# A helical minibinder against ribosome-binding factor A

The starting design is a 71-residue, three-helix binder set against ribosome-binding factor A from a Clostridiales bacterium. Its second helix makes most of the contacts, flanked by the other two. All structures and binding outcomes here are computed predictions, and none has been measured.

Target: MSFRIDRLNSEMRKVIADVIDNKIKDPRVTQMVSVTNVEVAKDLKTAKVYLSIFGDEDKCKATFEAIRNAAGFIRKELSVAFSEIRSVPSLEFKLDTSMQYSSKIESILEDIKNGGGNNGN

Starting design: NKYKSKAGKQLYTFVEFIKNAKSIKEAEYFFKNFLFKAEVWAERGEAKEEIEELVKIAKEVFKERLKELSQ

Computed backbone of the complex, before any changes:
Amino acid sequence: MSFRIDRLNSEMRKVIADVIDNKIKDPRVTQMVSVTNVEVAKDLKTAKVYLSIFGDEDKCKATFEAIRNAAGFIRKELSVAFSEIRSVPSLEFKLDTSMQYSSKIESILEDIKNGGGNNGN
Amino acid sequence: NKYKSKAGKQLYTFVEFIKNAKSIKEAEYFFKNFLFKAEVWAERGEAKEEIEELVKIAKEVFKERLKELSQ
Repeated sequence: MSFRIDRLNSEMRKVIADVIDNKIKDPRVTQMVSVTNVEVAKDLKTAKVYLSIFGDEDKCKATFEAIRNAAGFIRKELSVAFSEIRSVPSLEFKLDTSMQYSSKIESILEDIKNGGGNNGN
Repeated sequence: NKYKSKAGKQLYTFVEFIKNAKSIKEAEYFFKNFLFKAEVWAERGEAKEEIEELVKIAKEVFKERLKELSQ
């Protein structure tokens, strides 16, 4: 059960990110958006979608609200992508100020901070 | 506007956030997010040359900004 949820979280994250990057046409989505995490509830009825949005505060707020207002469209795209699931979860969007990053990204950061590339990597 | 792809244009704009970061913590936050988004675009399989170039640029910009902020 838990490993299936983790896989669903990861796959939904990719689809939601693609929809935001490539399919939402609302002109208020002006800022760069990263979908940093998706947490599908154990009952599979809801999912929290964590977003990092970068740039000017007012434009970030407008971008966030536009994405929230597009929740129905995003959920519809999820239904198409996950046709094997009878009912995809409803979405609750959250701003993420405390991101988890891959070990690869953290390693790149630490290499640069520690003298960056002296090893030729 | 050297970059033609959505990935390239987006990532290029984000390099400027790193360049103008006001603290070491902010520069690290922007750079880690740049790398995260670059990885997302790379997994989609488009604009790989633009992404690779931008990753190199972002690393140099980040290194230089850390140096400036450490003074």

Binder helix 1 rests on the target's loop residues M32 and F54. Helix 2 stretches from the target's acidic D18 and D21 to its C-terminal region, Y101 through K113, where helix 3 joins it.

## The acidic patch and the loop residues

The first mutant, Q10->H + R44->K, ranks lower than the start and cannot be placed reliably. Q10 lies against the target's M32, while R44 forms a salt bridge with its D21 and a hydrogen bond to its A17 backbone. Lysine keeps the charge but may not reproduce arginine's spread of hydrogen bonds.

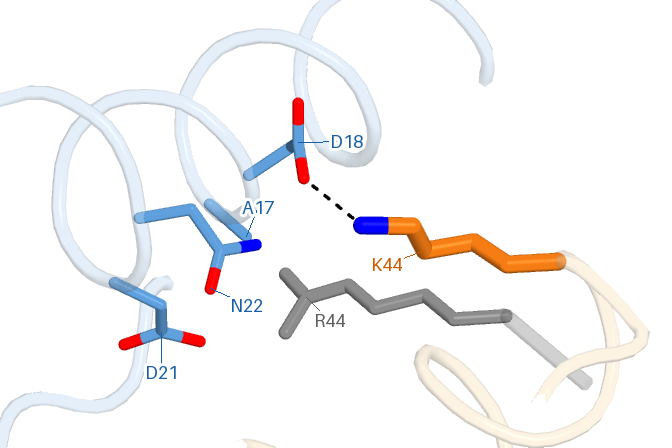
R44->K near the target's A17, D18 and D21, with the old side chain gray, the new one orange and target residues blue. Dashes in these pictures mark polar contacts in a single prediction; the text goes by what most predictions agree on, which may be fewer bonds.

F14->W + E28->L also ranks lower, with an uncertain placement. Tryptophan may crowd the spot F14 fills against the target's M32 and F54, and leucine cannot make E28's salt bridge to the target's K113.

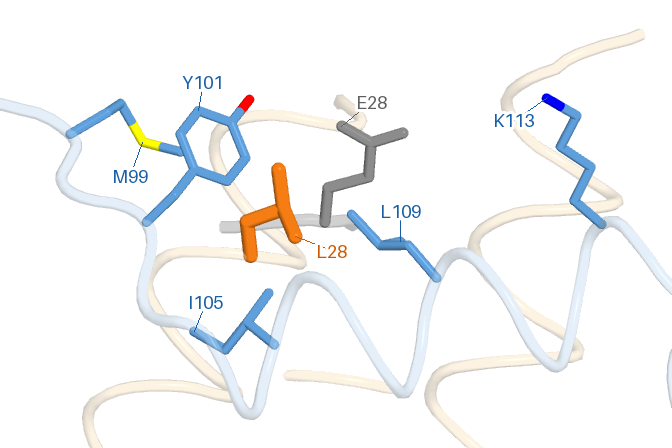
E28->L beside the target's L109 and K113.

With F30->Y + L66->M, the mutant ranks higher and becomes the working design. F30 touches the target's F54, but Y30 finds no lasting partner. Position 66, in helix 3, only grazes the target's K113 either way. These contacts do not explain the gain.

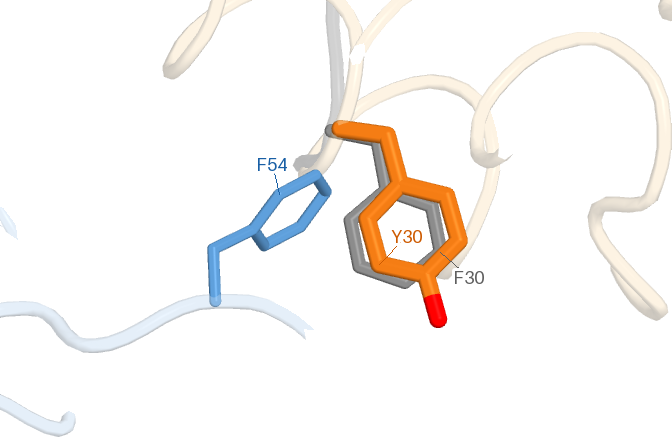
F30->Y beside the target's F54.

F17->I + K37->Y ranks far lower, and no dependable binding mode emerges. F17, in helix 1, touches the target's G55. K37 pairs with the target's D21 and hydrogen-bonds to its V33 backbone. Exchanging that flexible cation for a neutral ring is a plausible cost, though F17 changes too.

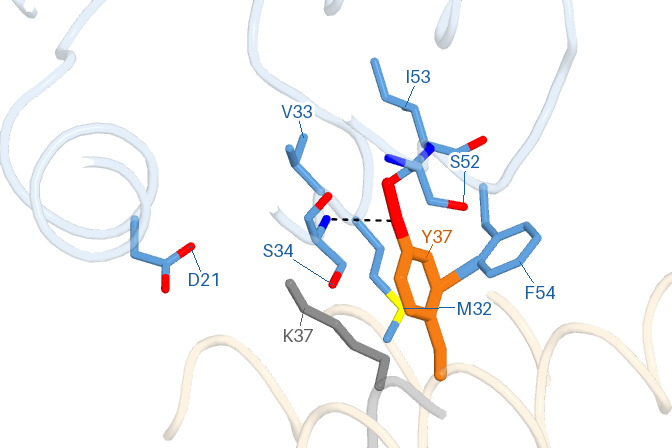
K37->Y near the target's D21, M32 and V33.

## The middle of helix 2 and its flanks

Q10->E + F36->Y ranks far lower as well, leaving the complex poorly defined. Glutamate brings a charge to Q10's contact with the target's M32. Tyrosine adds a hydroxyl where F36 meets the target's S34, M99 and I105, perhaps without a partner to satisfy it.

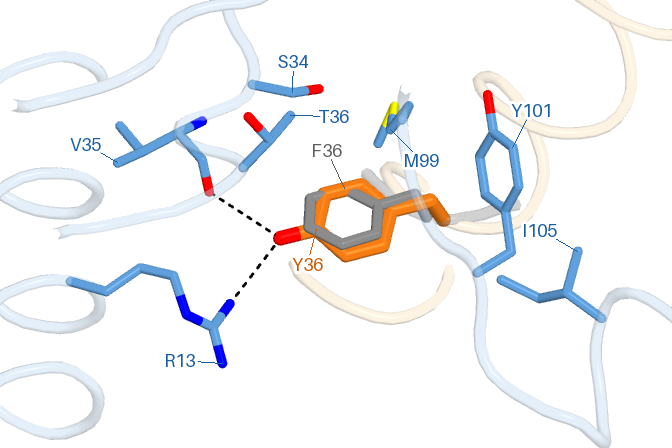
F36->Y among the target's S34, M99 and I105.

The mutant N33->A + K56->P ranks higher, and both substitutions carry forward. N33 gives up hydrogen bonds to the target's S52 and Y101, and the small alanine sits against its F54. Position 56, in helix 3, stays off the target.

Elsewhere, the binder's Q10 gains a hydrogen bond to the target's D21, T13 reaches M32 and Y29 reaches M99, while the F17–G55 and K37–M32 contacts lapse. The smaller side chain may let the binder settle differently, or proline may reshape helix 3.

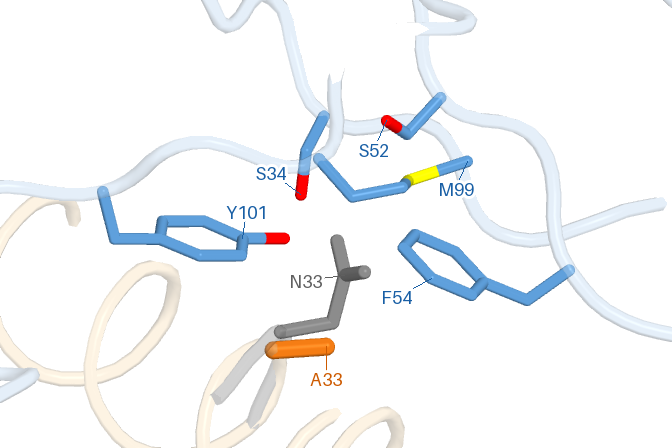
N33->A near the target's S52, F54 and Y101.

F14->M + F62->Y ranks far lower. Methionine keeps F14's contacts with the target's M32 and F54, but Y62 leaves the L109 and I112 that F62 covers. The binder shifts, and its E28 loses the K113 salt bridge. A hydroxyl may suit that aliphatic patch poorly, although the two substitutions cannot be separated.

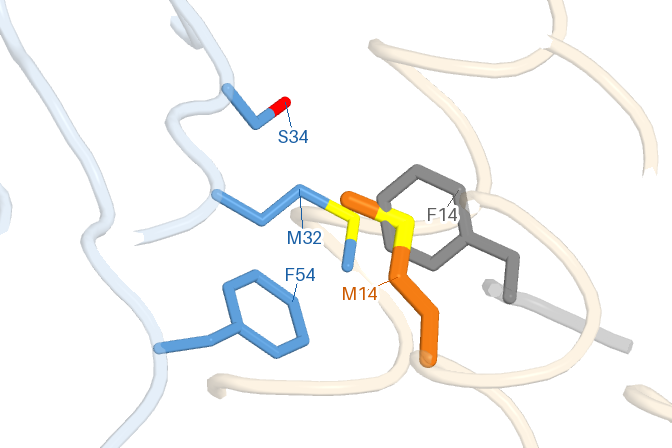
F14->M beside the target's M32 and F54.

For F36->L + R44->D, the ranking is again far lower. Leucine retains the target's T36, Y101 and I105 but loses S34 and V35. Aspartate forfeits R44's salt bridges to the target's D18 and D21, and is probably repelled by them. A new bridge from the binder's E39 to the target's R13 merely replaces one from E43.

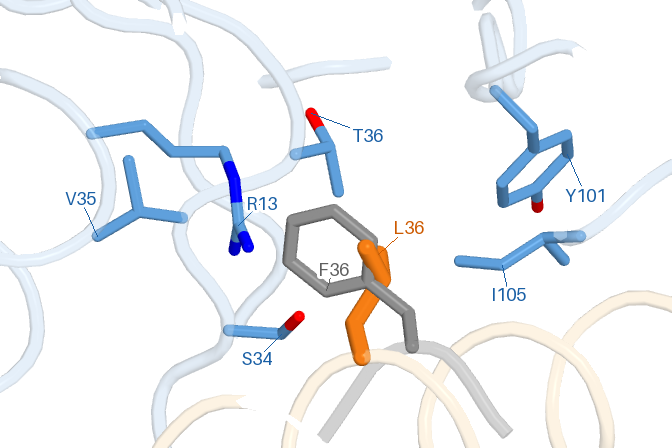
F36->L among the target's S34, V35, T36, Y101 and I105.

## Helix 1 and the target's C-terminal region

Q10->P + K32->Q ranks far lower, with no trustworthy arrangement of the chains. Proline cannot make Q10's hydrogen bond to the target's D21 and may distort helix 1. Glutamine removes the charge that pairs K32 with the target's E106.

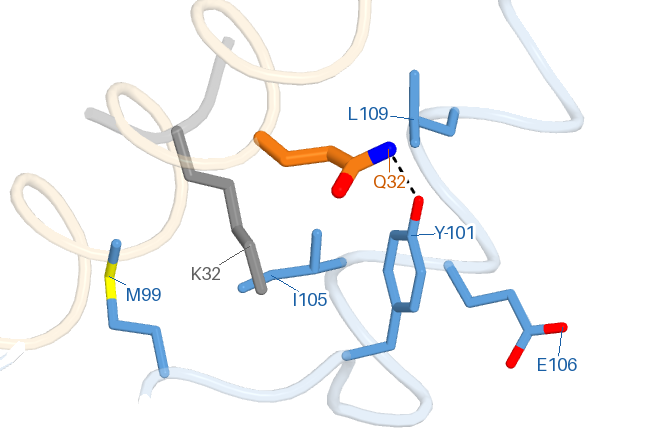
K32->Q near the target's Y101, I105, E106 and L109.

K9->R + F31->H ranks higher and takes over as the working design. Position 9, in helix 1, has no persistent target contact before or after. F31 lies against the target's I108, L109 and I112, whereas H31 leaves that patch, and the binder adopts a different pose.

Helix 2 now runs along the target's R13 to N22, with F36 against R13, K14 and A17, while helix 1 holds M32 and F54. Replacing a hydrophobic anchor with polar histidine may tip the balance toward this arrangement, but neither substitution is tested alone.

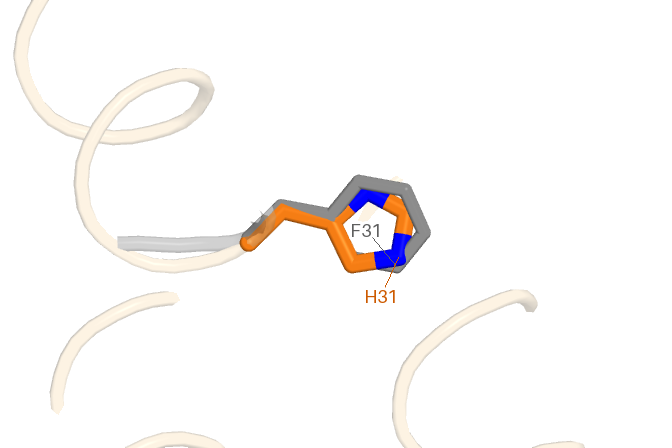
F31->H, with the old binder laid onto the new pose and no target residue close enough to draw.

## The charged helix and the M32–F54 patch

Y30->D + R44->F ranks far lower, and its position on the target is unresolved. Y30 only brushes the target's F54, but R44 bridges to its D18 and lies against N22. Phenylalanine cannot keep that charge pair, and aspartate is a poor helix former.

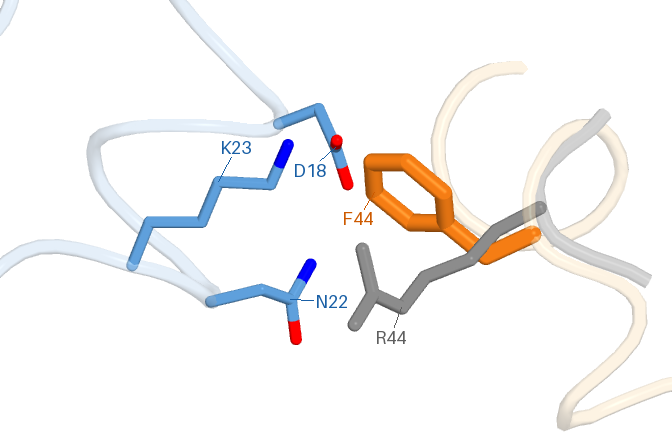
R44->F, laid onto the earlier design's pose, near the target's D18 and N22.

F17->M + E39->Q likewise ranks far lower, without a reliable placement. F17 now covers the target's M32 and F54, and E39 forms a salt bridge with its K14. Both substitutions look conservative, yet one removes a flat ring and the other a charge.

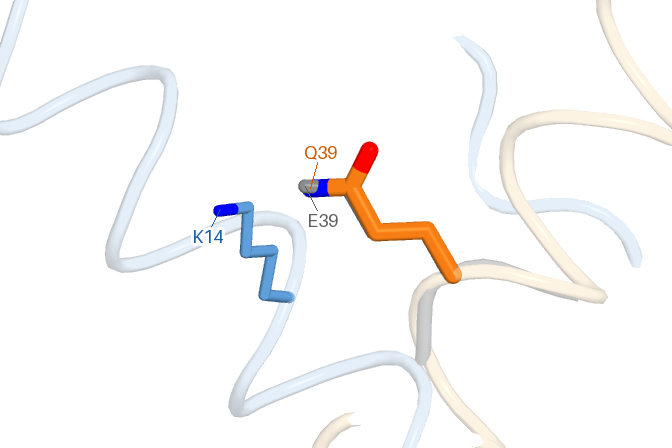
E39->Q, laid onto the earlier design's pose, beside the target's K14.

Pairing Q10->K + F17->R gives a mutant that ranks far lower and has no clear binding mode. Q10 hydrogen-bonds to the target's D21, which lysine could in principle also engage. However, both positions touch the target's M32, and F17 also meets F54, so two cations probably fit this nonpolar surface badly.

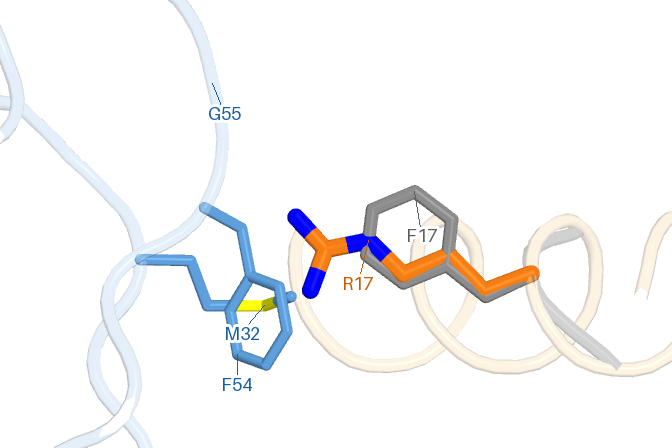
F17->R, laid onto the earlier design's pose, near the target's M32 and F54.

Y30->W + E43->I ranks about level with the working design and is not kept. Tryptophan makes fuller contact with the target's F54. Isoleucine loses E43's salt bridge to the target's K14, and the binder's Y29 comes away from T36. Gains and losses may cancel, or these positions may matter little.

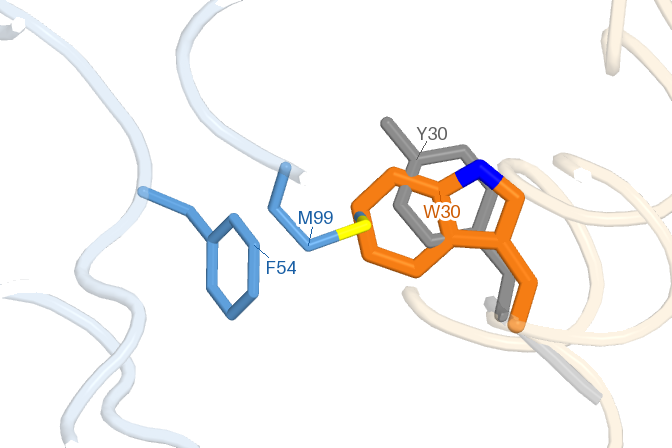
Y30->W near the target's F54 and M99.

T13->S + K22->A ranks far lower, and the docking becomes uncertain. Serine lacks the methyl group of T13, which sits against the target's M32. K22 lies in a binder loop with no regular target partner, so any effect there is presumably indirect. The contacts hardly explain so large a drop.

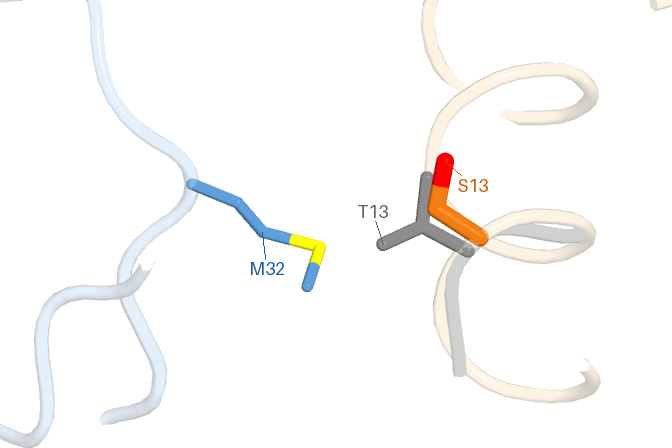
T13->S, laid onto the earlier design's pose, beside the target's M32.

Q10->E + E39->A ranks far lower. The binder takes another pose, with E10 off the target and A39 against the target's K104 and I108. Glutamate would likely repel the target's D21, Q10's hydrogen-bond partner, and alanine cannot keep E39's salt bridge to K14.

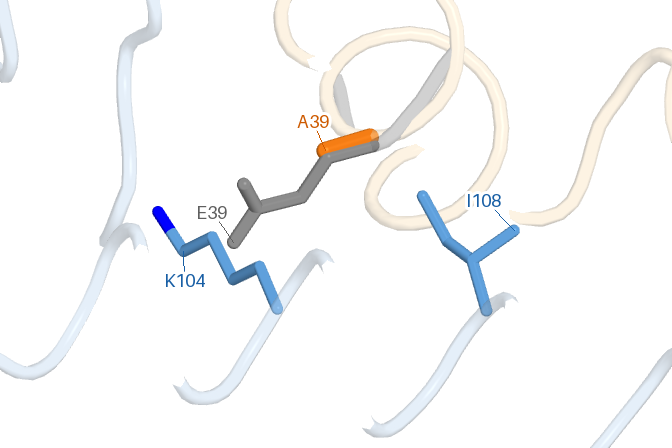
E39->A, with the old binder laid onto the new pose, near the target's K104 and I108.

## The interface as a whole

The best design carries K9->R + F30->Y + F31->H + N33->A + K56->P + L66->M. It ranks far higher than the start, and its interface is predicted with confidence.

Final design: NKYKSKAGRQLYTFVEFIKNAKSIKEAEYYHKAFLFKAEVWAERGEAKEEIEELVPIAKEVFKERMKELSQ

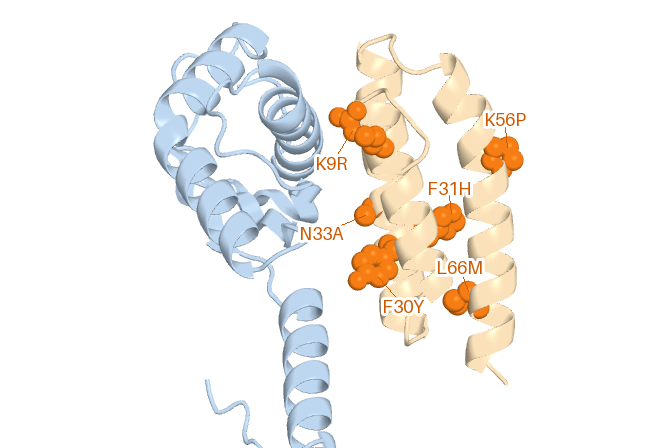
The final complex, with the target pale blue, the binder pale orange and side chains that differ from the start as orange spheres.

Since every mutant changes two residues, preferences at single positions are inferences. The predictions favor covering the target's M32 and F54 with the binder's F14 and F17, supported by T13 and a neutral Q10 that also hydrogen-bonds to D21.

Along helix 2, they favor complementary charges: K37 for the target's D21, R44 for D18 and E39 for K14, with E43 apparently more negotiable. Between these, the binder's F36 and V40 supply nonpolar bulk against the target's K14 and A17, while Y29 hydrogen-bonds to S52 and rests on T36 and M99.

The predictions argue against adding charge beside the target's M32, putting acids opposite its D18 or D21, and removing the binder's charges at 37, 39 or 44. The starting grip on the target's I108, L109 and I112 need not be preserved, as the highest-ranked design does without it.